# Reading a minibinder's interface with SecB

The target is the preprotein translocase subunit SecB from Spirosoma: MDNMADESAVTIGFQIKEIRVSSFTINESLMNEDAEIGFGILLQHLFDSEHNEQIVQVEIEAGTSPEQAPMVVLHSACHYHLTGYQDWLQSQPEEHRIPGILPSGLATALNSISISTTRGVLFERLRGTSLQNVVLPIVDPSAFQPAG

The starting design is a 72-residue minibinder: GESAEERLYRVAAEAIRADPALAERAQEILNEFGYRMPIRVRRDGSVASRSPSGLAEPVGVTAEELLRRLAQ

Predicted starting complex, target first:
Amino acid sequence: MDNMADESAVTIGFQIKEIRVSSFTINESLMNEDAEIGFGILLQHLFDSEHNEQIVQVEIEAGTSPEQAPMVVLHSACHYHLTGYQDWLQSQPEEHRIPGILPSGLATALNSISISTTRGVLFERLRGTSLQNVVLPIVDPSAFQPAG
Amino acid sequence: GESAEERLYRVAAEAIRADPALAERAQEILNEFGYRMPIRVRRDGSVASRSPSGLAEPVGVTAEELLRRLAQ
């Protein structure tokens, strides 16, 4: 039996299980029809050990100035079931065995999916508003993790 | 070099190993960590500016703050 060195024994699979929008607010009275739109993108990872899920929360704020209240605030969460995660976690150095830590490639993938999902949600929520042509820009999902 | 996130997780793991009763409290504190990226976009969708590094900035909690809160 040589499965102790088997690369597949430390592989994590994932499947998106739920997409939630916990809040969406818009204040069209703050609009400035000619101004650039500033986005703030916040990513947070939560780990739910009971269900072996990683939850990627995305907060989007959109506004014309960082000194003013945002015109748009959206909070979404993407829930991912992680298969093989506990085996992978136990294969890590002891100082890194804490629930929720992910290999960087997986973290990048989840960030990418979660941001893209949120872009679609935001686009749909802005339909019929004065901001309906505003789209969350494409960003590098690896920018939301350690730089090394 | 060790990133802010890597240091935070390492310190949390060390604290939990020293006192396993802290695991739930440590996880709650870790959940406050995140990354924030500002981007300015023109109305036509083109990017006007982004962070100078091109990277999101770590926000929320630091390793030092986690240790301080766990000691309370």
């Amino acid at each position: 039996m040589d499965n102790m060195a088997d690369e597949s024994a430390v592989t994590i699979g994932f499947q998106i299980k739920e997409i939630r929008v916990s809040s969406f607010t818009i204040n069209e009275s703050l609009m400035n029809e000619d101004a650039e739109i500033g986005f703030g993108i916040l990513l947070q990872h939560l780990f739910d050990s009971e269900h072996n899920e990683q939850i990627v929360q995305v907060e989007i704020e959109a506004g014309t100035s960082p000194e003013q209240a945002p015109m748009v605030v959206l909070h979404s969460a993407c829930h991912y079931h992680l298969t093989g995660y506990q085996d992978w976690l136990q294969s890590q150095p002891e100082e890194h065995r804490i629930p929720g830590i992910l290999p960087s490639g997986l973290a990048t993938a989840l960030n990418s999916i979660s941001i893209s999902t949120t872009r679609g949600v935001l686009f749909e929520r802005l339909r019929g508003t004065s901001l309906q042509n505003v789209v969350l820009p494409i960003v590098d999902p690896s920018a939301f993790q350690p730089a090394g | 070099g060790e990133s802010a996130e890597e240091r935070l997780y390492r310190v949390a793991a060390e604290a939990i190993r020293a006192d396993p009763a802290l695991a739930e409290r440590a996880q709650e504190i870790l959940n406050e960590f995140g990354y924030r990226m500002p981007i300015r976009v023109r109305r036509d969708g083109s990017v006007a500016s982004r962070s100078p590094s091109g990277l999101a900035e770590p926000v929320g909690v630091t390793a030092e703050e986690l240790l301080r809160r766990l000691a309370q």

The binder lays a strand alongside target residues I37 to L43, pairing backbone to backbone. Its helices and loops reach further, to target I98, I101 and the stretch from P137 to A147.

All structures and effects here come from computational prediction, and none is measured. Each step makes one replacement in the binder and compares it with the baseline, the best design so far.

## Step 1: M37L

Problem: Does the M37L variant hold the target more tightly?

Solution: Seemingly not; its predicted grip stays similar, and M37 remains. Leucine, also hydrophobic, keeps this strand position's backbone pairing with target I41 and its packing on V139 and F144. It adds target A143, while binder E5 and Y35 lose contact with target P146 and Q145, respectively.

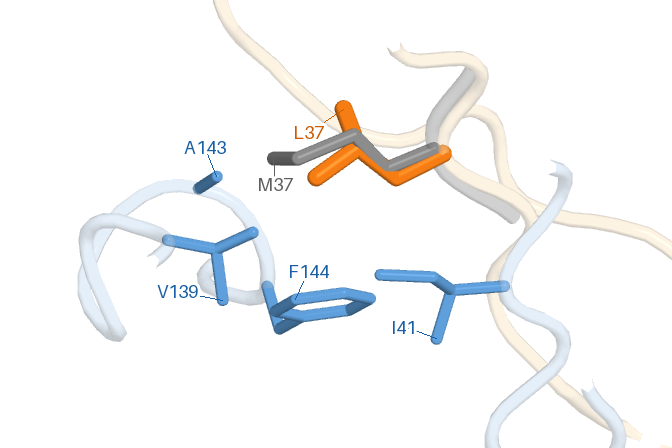
M37L beside target I41, V139, A143 and F144, with the old side chain gray, the new one orange and target residues blue. Here and below, any dashes link polar atoms that lie close in one sampled model; only those that persist from model to model count as bonds in the text.

## Step 2: R36E

Problem: Consider R36E. Does it raise, lower or preserve binding?

Solution: It lowers predicted binding sharply, so R36 stays. The arginine, on the strand, rests against target L42, whereas the variant has no reliable placement. Target E59 and E61 lie nearby and may repel a glutamate.

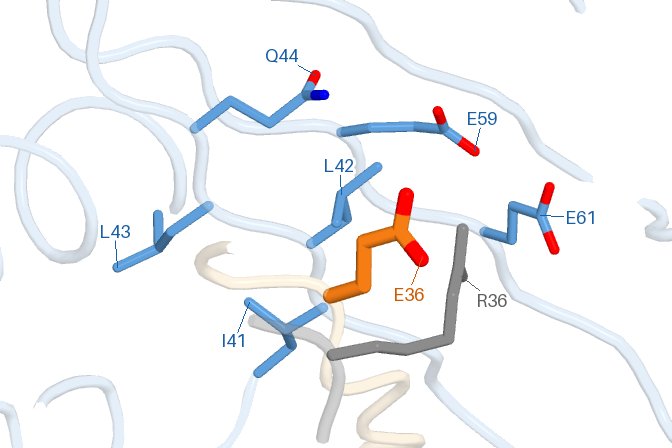
R36E laid onto the earlier design's pose, near target L42, E59 and E61.

## Step 3: F33D

Problem: Does F33D lose or gain affinity?

Solution: It loses a great deal of predicted affinity and is dropped. F33, in the loop before the strand, only grazes target Q44, which hardly explains why the model cannot place the variant confidently. Perhaps the ring supports the binder's own fold.

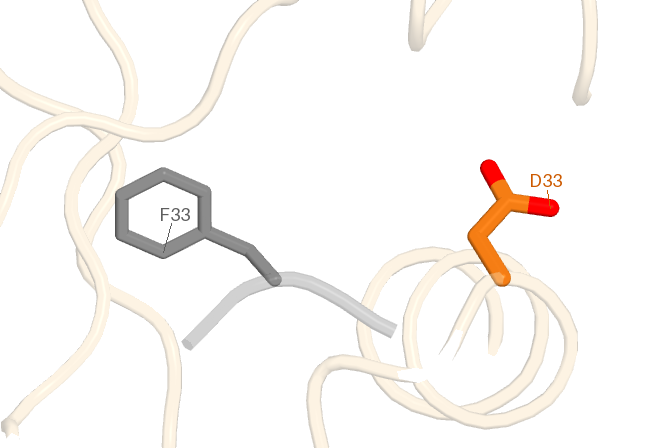
F33D laid onto the earlier design's pose, with no target residue close enough to draw.

## Step 4: V47I

Problem: Does V47I make the binder stick better?

Solution: No, computed binding stays roughly level, and V47 remains. This loop valine brushes target P137, and the longer isoleucine brushes I138 too. Other contacts shift, but such glancing additions appear to matter little.

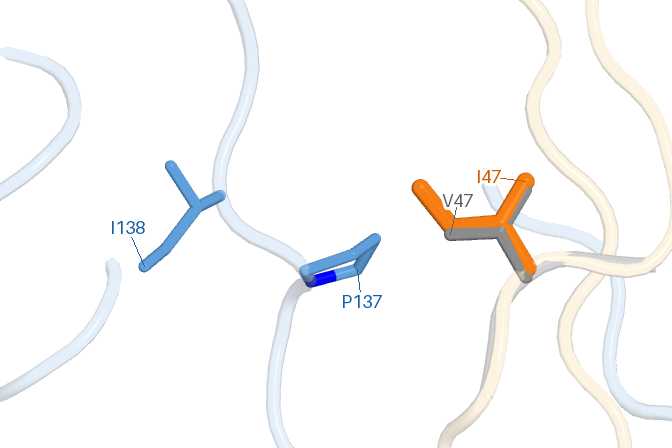
V47I beside target P137 and I138.

## Step 5: L55R

Problem: Does L55R tighten the binder's hold?

Solution: Seemingly yes; its predicted grip strengthens, and L55R enters the baseline. The loop leucine packs against target A143 and A147. Arginine preserves that packing and adds hydrogen bonds to the backbone of target S142 and Q145. Its long stem and polar tip plausibly let it do both jobs.

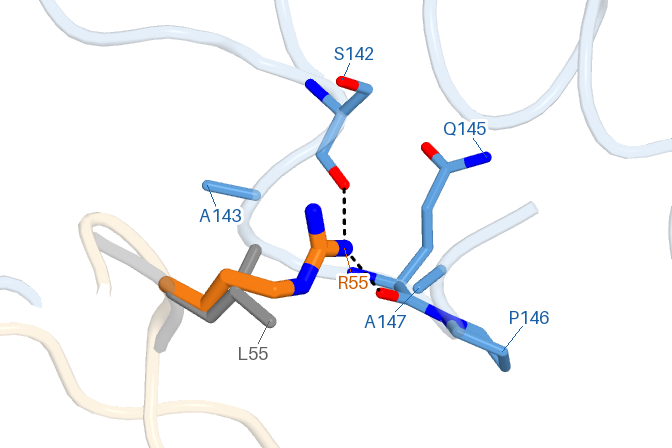
L55R with target S142, A143, Q145 and A147.

## Step 6: Y35F

Problem: Is binding raised, lowered or preserved by Y35F?

Solution: Predicted binding is lowered, so Y35 stays. Phenylalanine retains the strand's pairing with target L43 and the packing on F144, but loses Q145. Binder R43 and R55 also shed contacts. The tyrosine hydroxyl may help seat the ring at this partly polar edge.

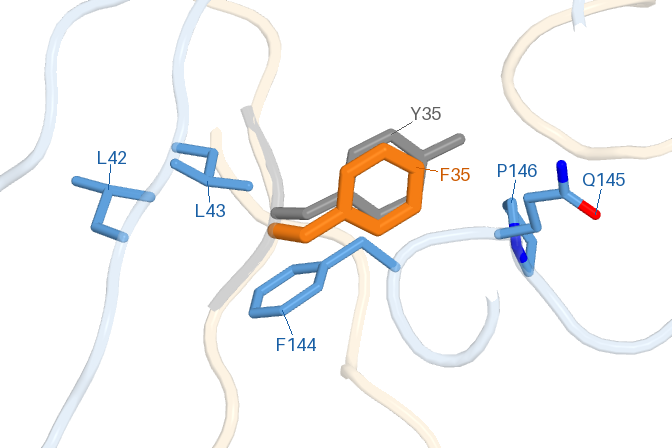
Y35F beside target L43, F144 and Q145.

## Step 7: I39N

Problem: Is affinity gained or lost with I39N?

Solution: Much is lost in the prediction, and I39 stays. At mid-strand, isoleucine pairs with the backbone of target F39 and packs on P137, while asparagine merely skims F39. New contacts form elsewhere, but binder V41 unpairs from target I37 and binder R40 loses its salt bridge to target E36. A polar group on this hydrophobic face seems to unsettle the strand.

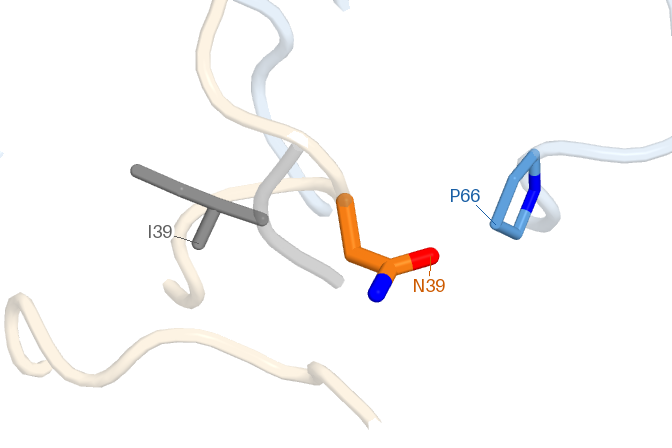
I39N with the old binder laid onto the new pose, near target P66.

## Step 8: R42Q

Problem: Would the binder stick better with R42Q?

Solution: No, modelled binding worsens, so R42 remains. Just past the strand, arginine lightly touches target A35 and E36. Glutamine forms a hydrogen bond to E36, but binder R43 loses its bond to the backbone of target N32. Positive charge may suit this acidic region better than a neutral amide.

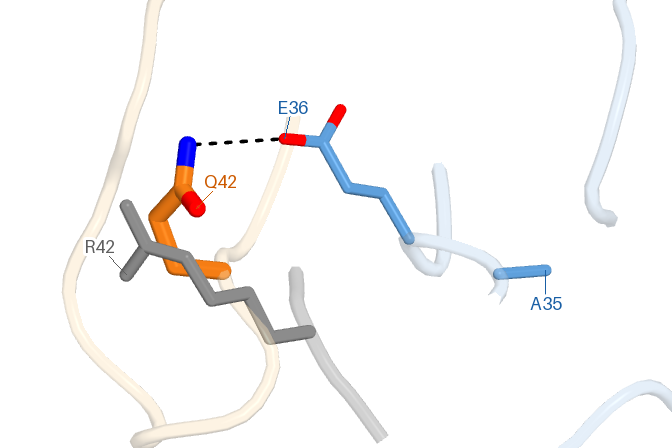
R42Q beside target A35 and E36.

## Step 9: A56V

Problem: Does the A56V variant grip more firmly?

Solution: Seemingly not; its predicted grip loosens greatly, and A56 stays. This loop alanine makes a backbone hydrogen bond with target A143 and nestles against F144. With valine, no dependable pose emerges, suggesting that so close an approach leaves no room for branching.

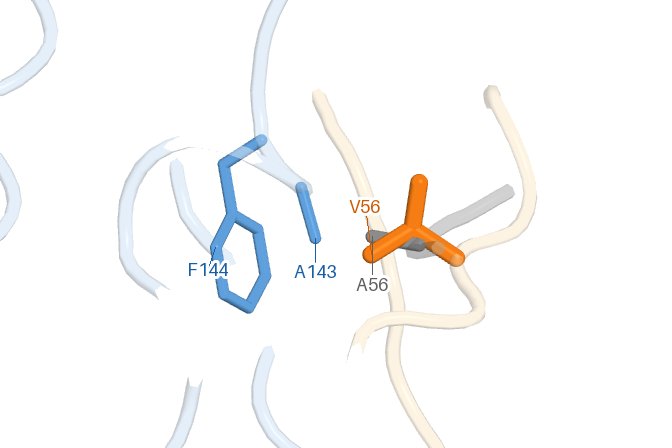
A56V beside target A143 and F144.

## Step 10: E32D

Problem: Consider E32D. What happens to binding?

Solution: Predicted binding is about preserved, and the baseline keeps E32. This residue in the second helix has a backbone hydrogen bond to target Q44, which fades to a light touch with the shorter aspartate. That bond appears dispensable.

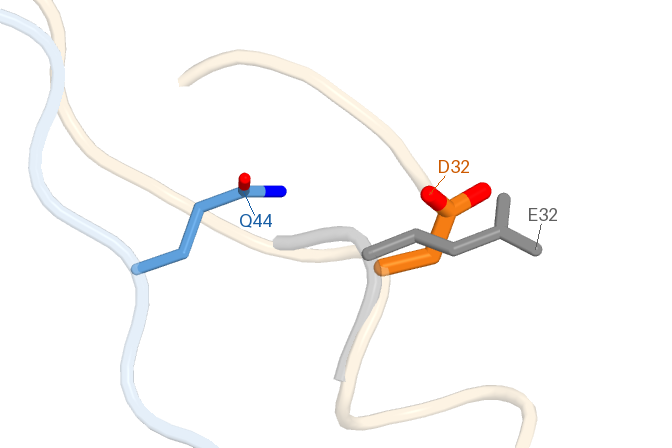
E32D beside target Q44.

## Step 11: R55M

Problem: Does R55M gain or lose affinity?

Solution: It loses predicted affinity, so R55 stays. Methionine packs on target A143 but gives up A147 and the hydrogen bonds to S142 and Q145. Both leucine and methionine trail arginine, which points to its polar tip as the advantage.

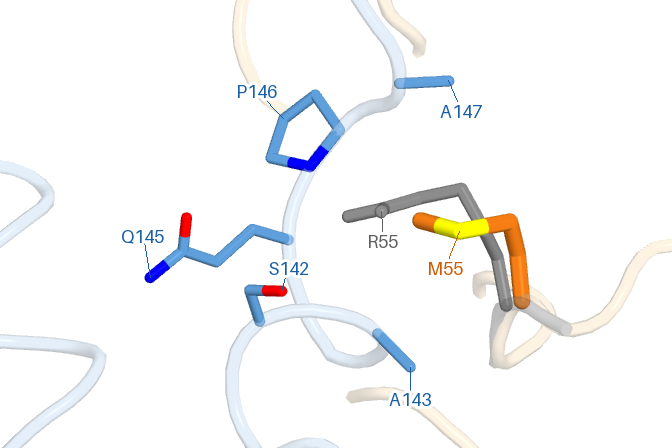
R55M with target S142, A143, Q145 and A147.

## Step 12: G34H

Problem: Does G34H help the binder stick?

Solution: No, computed binding worsens, and G34 remains. At the start of the strand, glycine scarcely meets target L43 and Q44. Histidine packs on L42 and Q44, and the backbone hydrogen bond to Q44 passes from binder E32 to N31. The ring may crowd the junction or restrict a backbone shape that glycine allows.

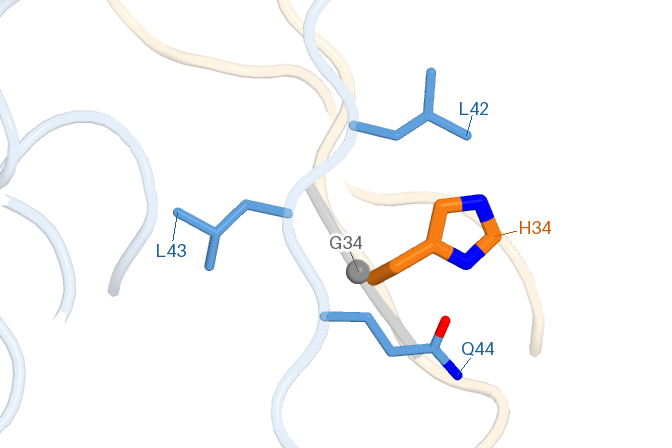
G34H beside target L42, L43 and Q44.

## Step 13: A48V

Problem: Does A48V give a tighter hold?

Solution: Seemingly yes; the predicted hold improves, and A48V joins L55R in the baseline. Both alanine and valine pack on target E36 from this loop, so the contacts offer no clear explanation. Valine may fill the space more snugly.

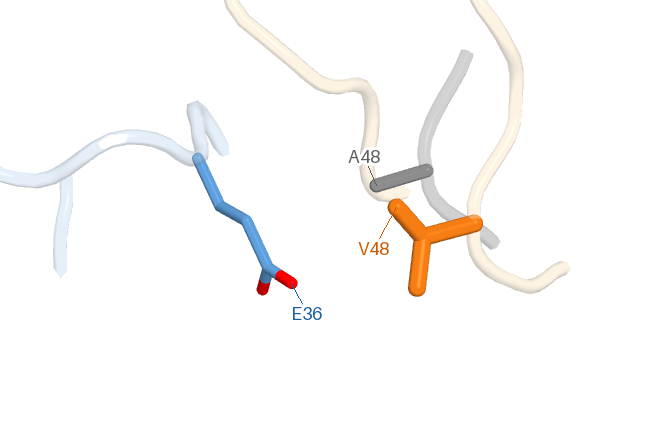
A48V beside target E36.

## Step 14: M37L

Problem: With L55R and A48V present, does M37L raise, lower or preserve binding?

Solution: It now lowers predicted binding, so M37 stays. Leucine keeps methionine's contacts with target I41, V139 and F144. Although binder V47 gains packing on target P137, binder Y35 loses target Q145, and binder R40 loses target G38 and T64. A replacement's effect can evidently depend on the rest of the design.

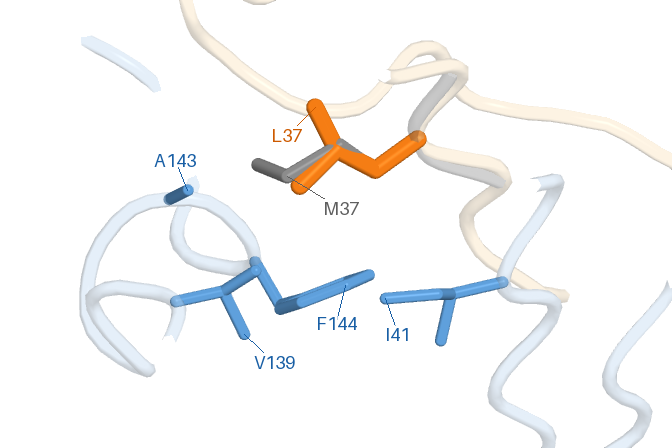
M37L with target I41, V139, A143 and F144.

## Step 15: S46T

Problem: Does S46T lose or gain affinity?

Solution: It gains predicted affinity and is carried into the baseline. Neither residue makes lasting contact with the target, so the interface does not explain the gain. Threonine might steady the binder loop it sits in.

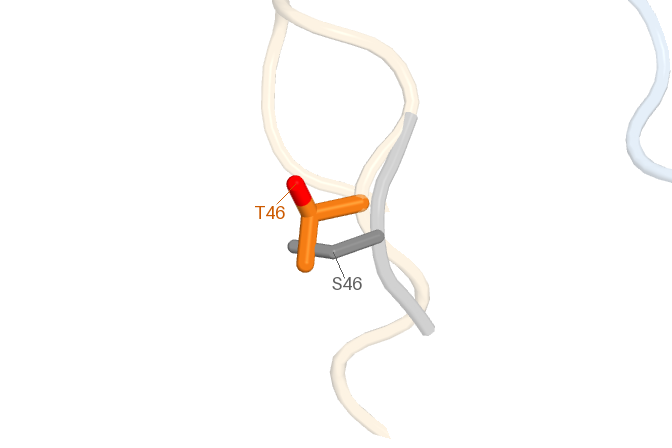
S46T, with no target residue close enough to draw.

## Step 16: G34F

Problem: Does G34F improve sticking?

Solution: No, modelled binding becomes far worse, and G34 remains. Like histidine, phenylalanine packs on target L42 and Q44, which glycine only grazes, and the Q44 hydrogen bond again moves to binder N31. Binder V48 also leaves target E36. Both rings add contact yet fare worse, consistent with a need for glycine's small size or flexibility.

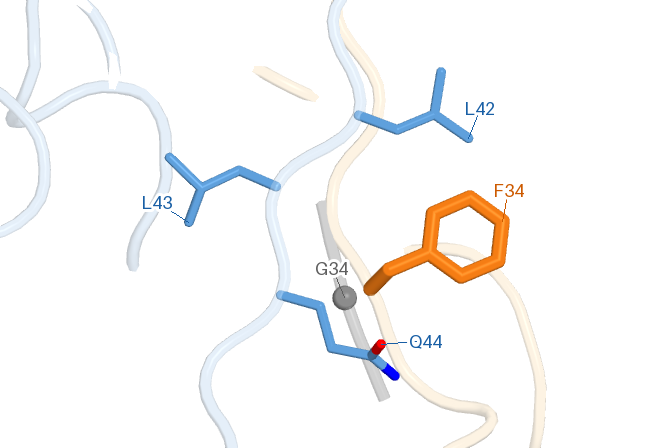
G34F beside target L42, L43 and Q44.

## Step 17: M37W

Problem: Does the M37W variant hold on more tightly?

Solution: Seemingly not; its predicted grip weakens severely, so M37 stays. Methionine fits against target V139 and F144 while pairing with I41, but the tryptophan variant cannot be placed with confidence. The site probably accommodates leucine imperfectly and a rigid double ring much less well.

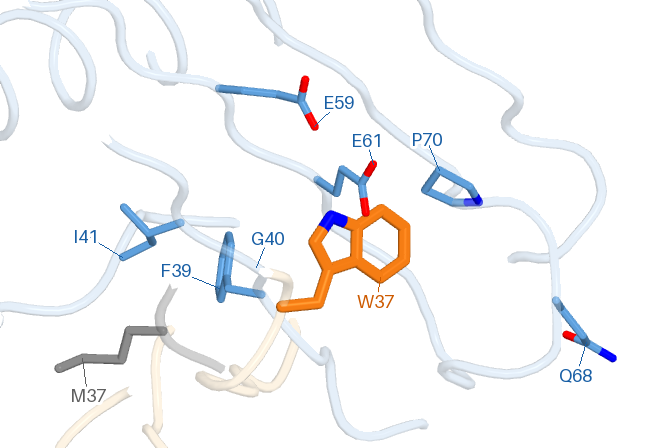
M37W laid onto the earlier design's pose, near target F39, G40 and I41.

## Step 18: E5K

Problem: Consider E5K. Is binding raised, lowered or preserved?

Solution: Predicted binding is greatly lowered, and E5 stays. In the first helix, glutamate packs on target P146, while lysine finds no steady partner. Binder R50 loses its hydrogen bond to target I138, and binder R55 its packing on target A143. The P146 contact also vanishes in step 1 at little cost, so the charge reversal may be what matters.

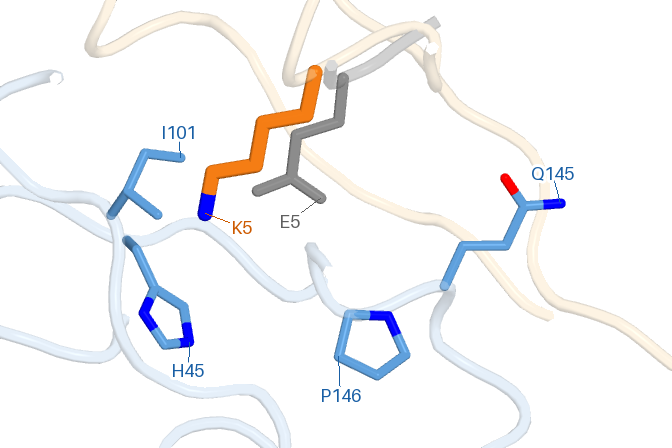
E5K near target H45, I101, Q145 and P146.

## The final design

The best design carries L55R, A48V and S46T: GESAEERLYRVAAEAIRADPALAERAQEILNEFGYRMPIRVRRDGTVVSRSPSGRAEPVGVTAEELLRRLAQ

Its predicted binding is far better than the starting design's, and its interface is modelled with confidence.

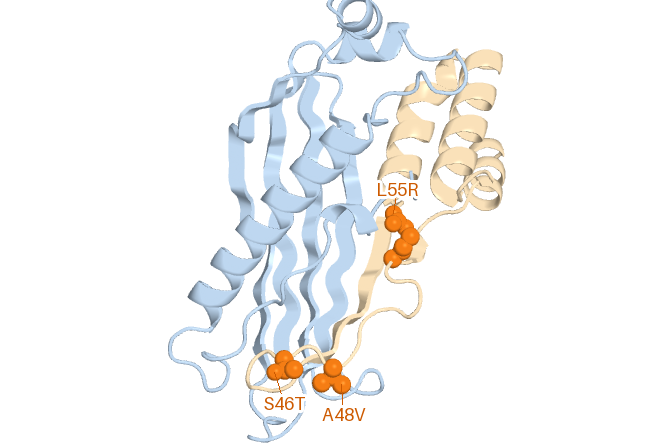
The final complex, with the target pale blue, the binder pale orange and the side chains that differ from the start as orange spheres.

## What SecB wants from a binder

The predictions favor a strand paired with target I37 to L43 through binder Y35, M37, I39 and V41. These present a largely hydrophobic face to target P137, V139 and F144, with tyrosine preferred at 35, flexible methionine at 37 and nonpolar isoleucine at 39. Positive charge suits the strand's other face, where binder R36 and R40 form salt bridges with target E61 and E36, and arginine is also preferred at 42.

Around the strand, the predictions favor arginine at binder position 55 to reach the target backbone at S142 and Q145, and a small alanine at 56. Valine at 48, threonine at 46 and phenylalanine at 33 are preferred for less clear reasons, while positions 32 and 47 tolerate the conservative replacements tried.

The changes to avoid, by these predictions, are rings at binder position 34, added bulk at 37 or 56, a polar side chain at 39, aspartate at 33, and charge reversal at 5 or 36.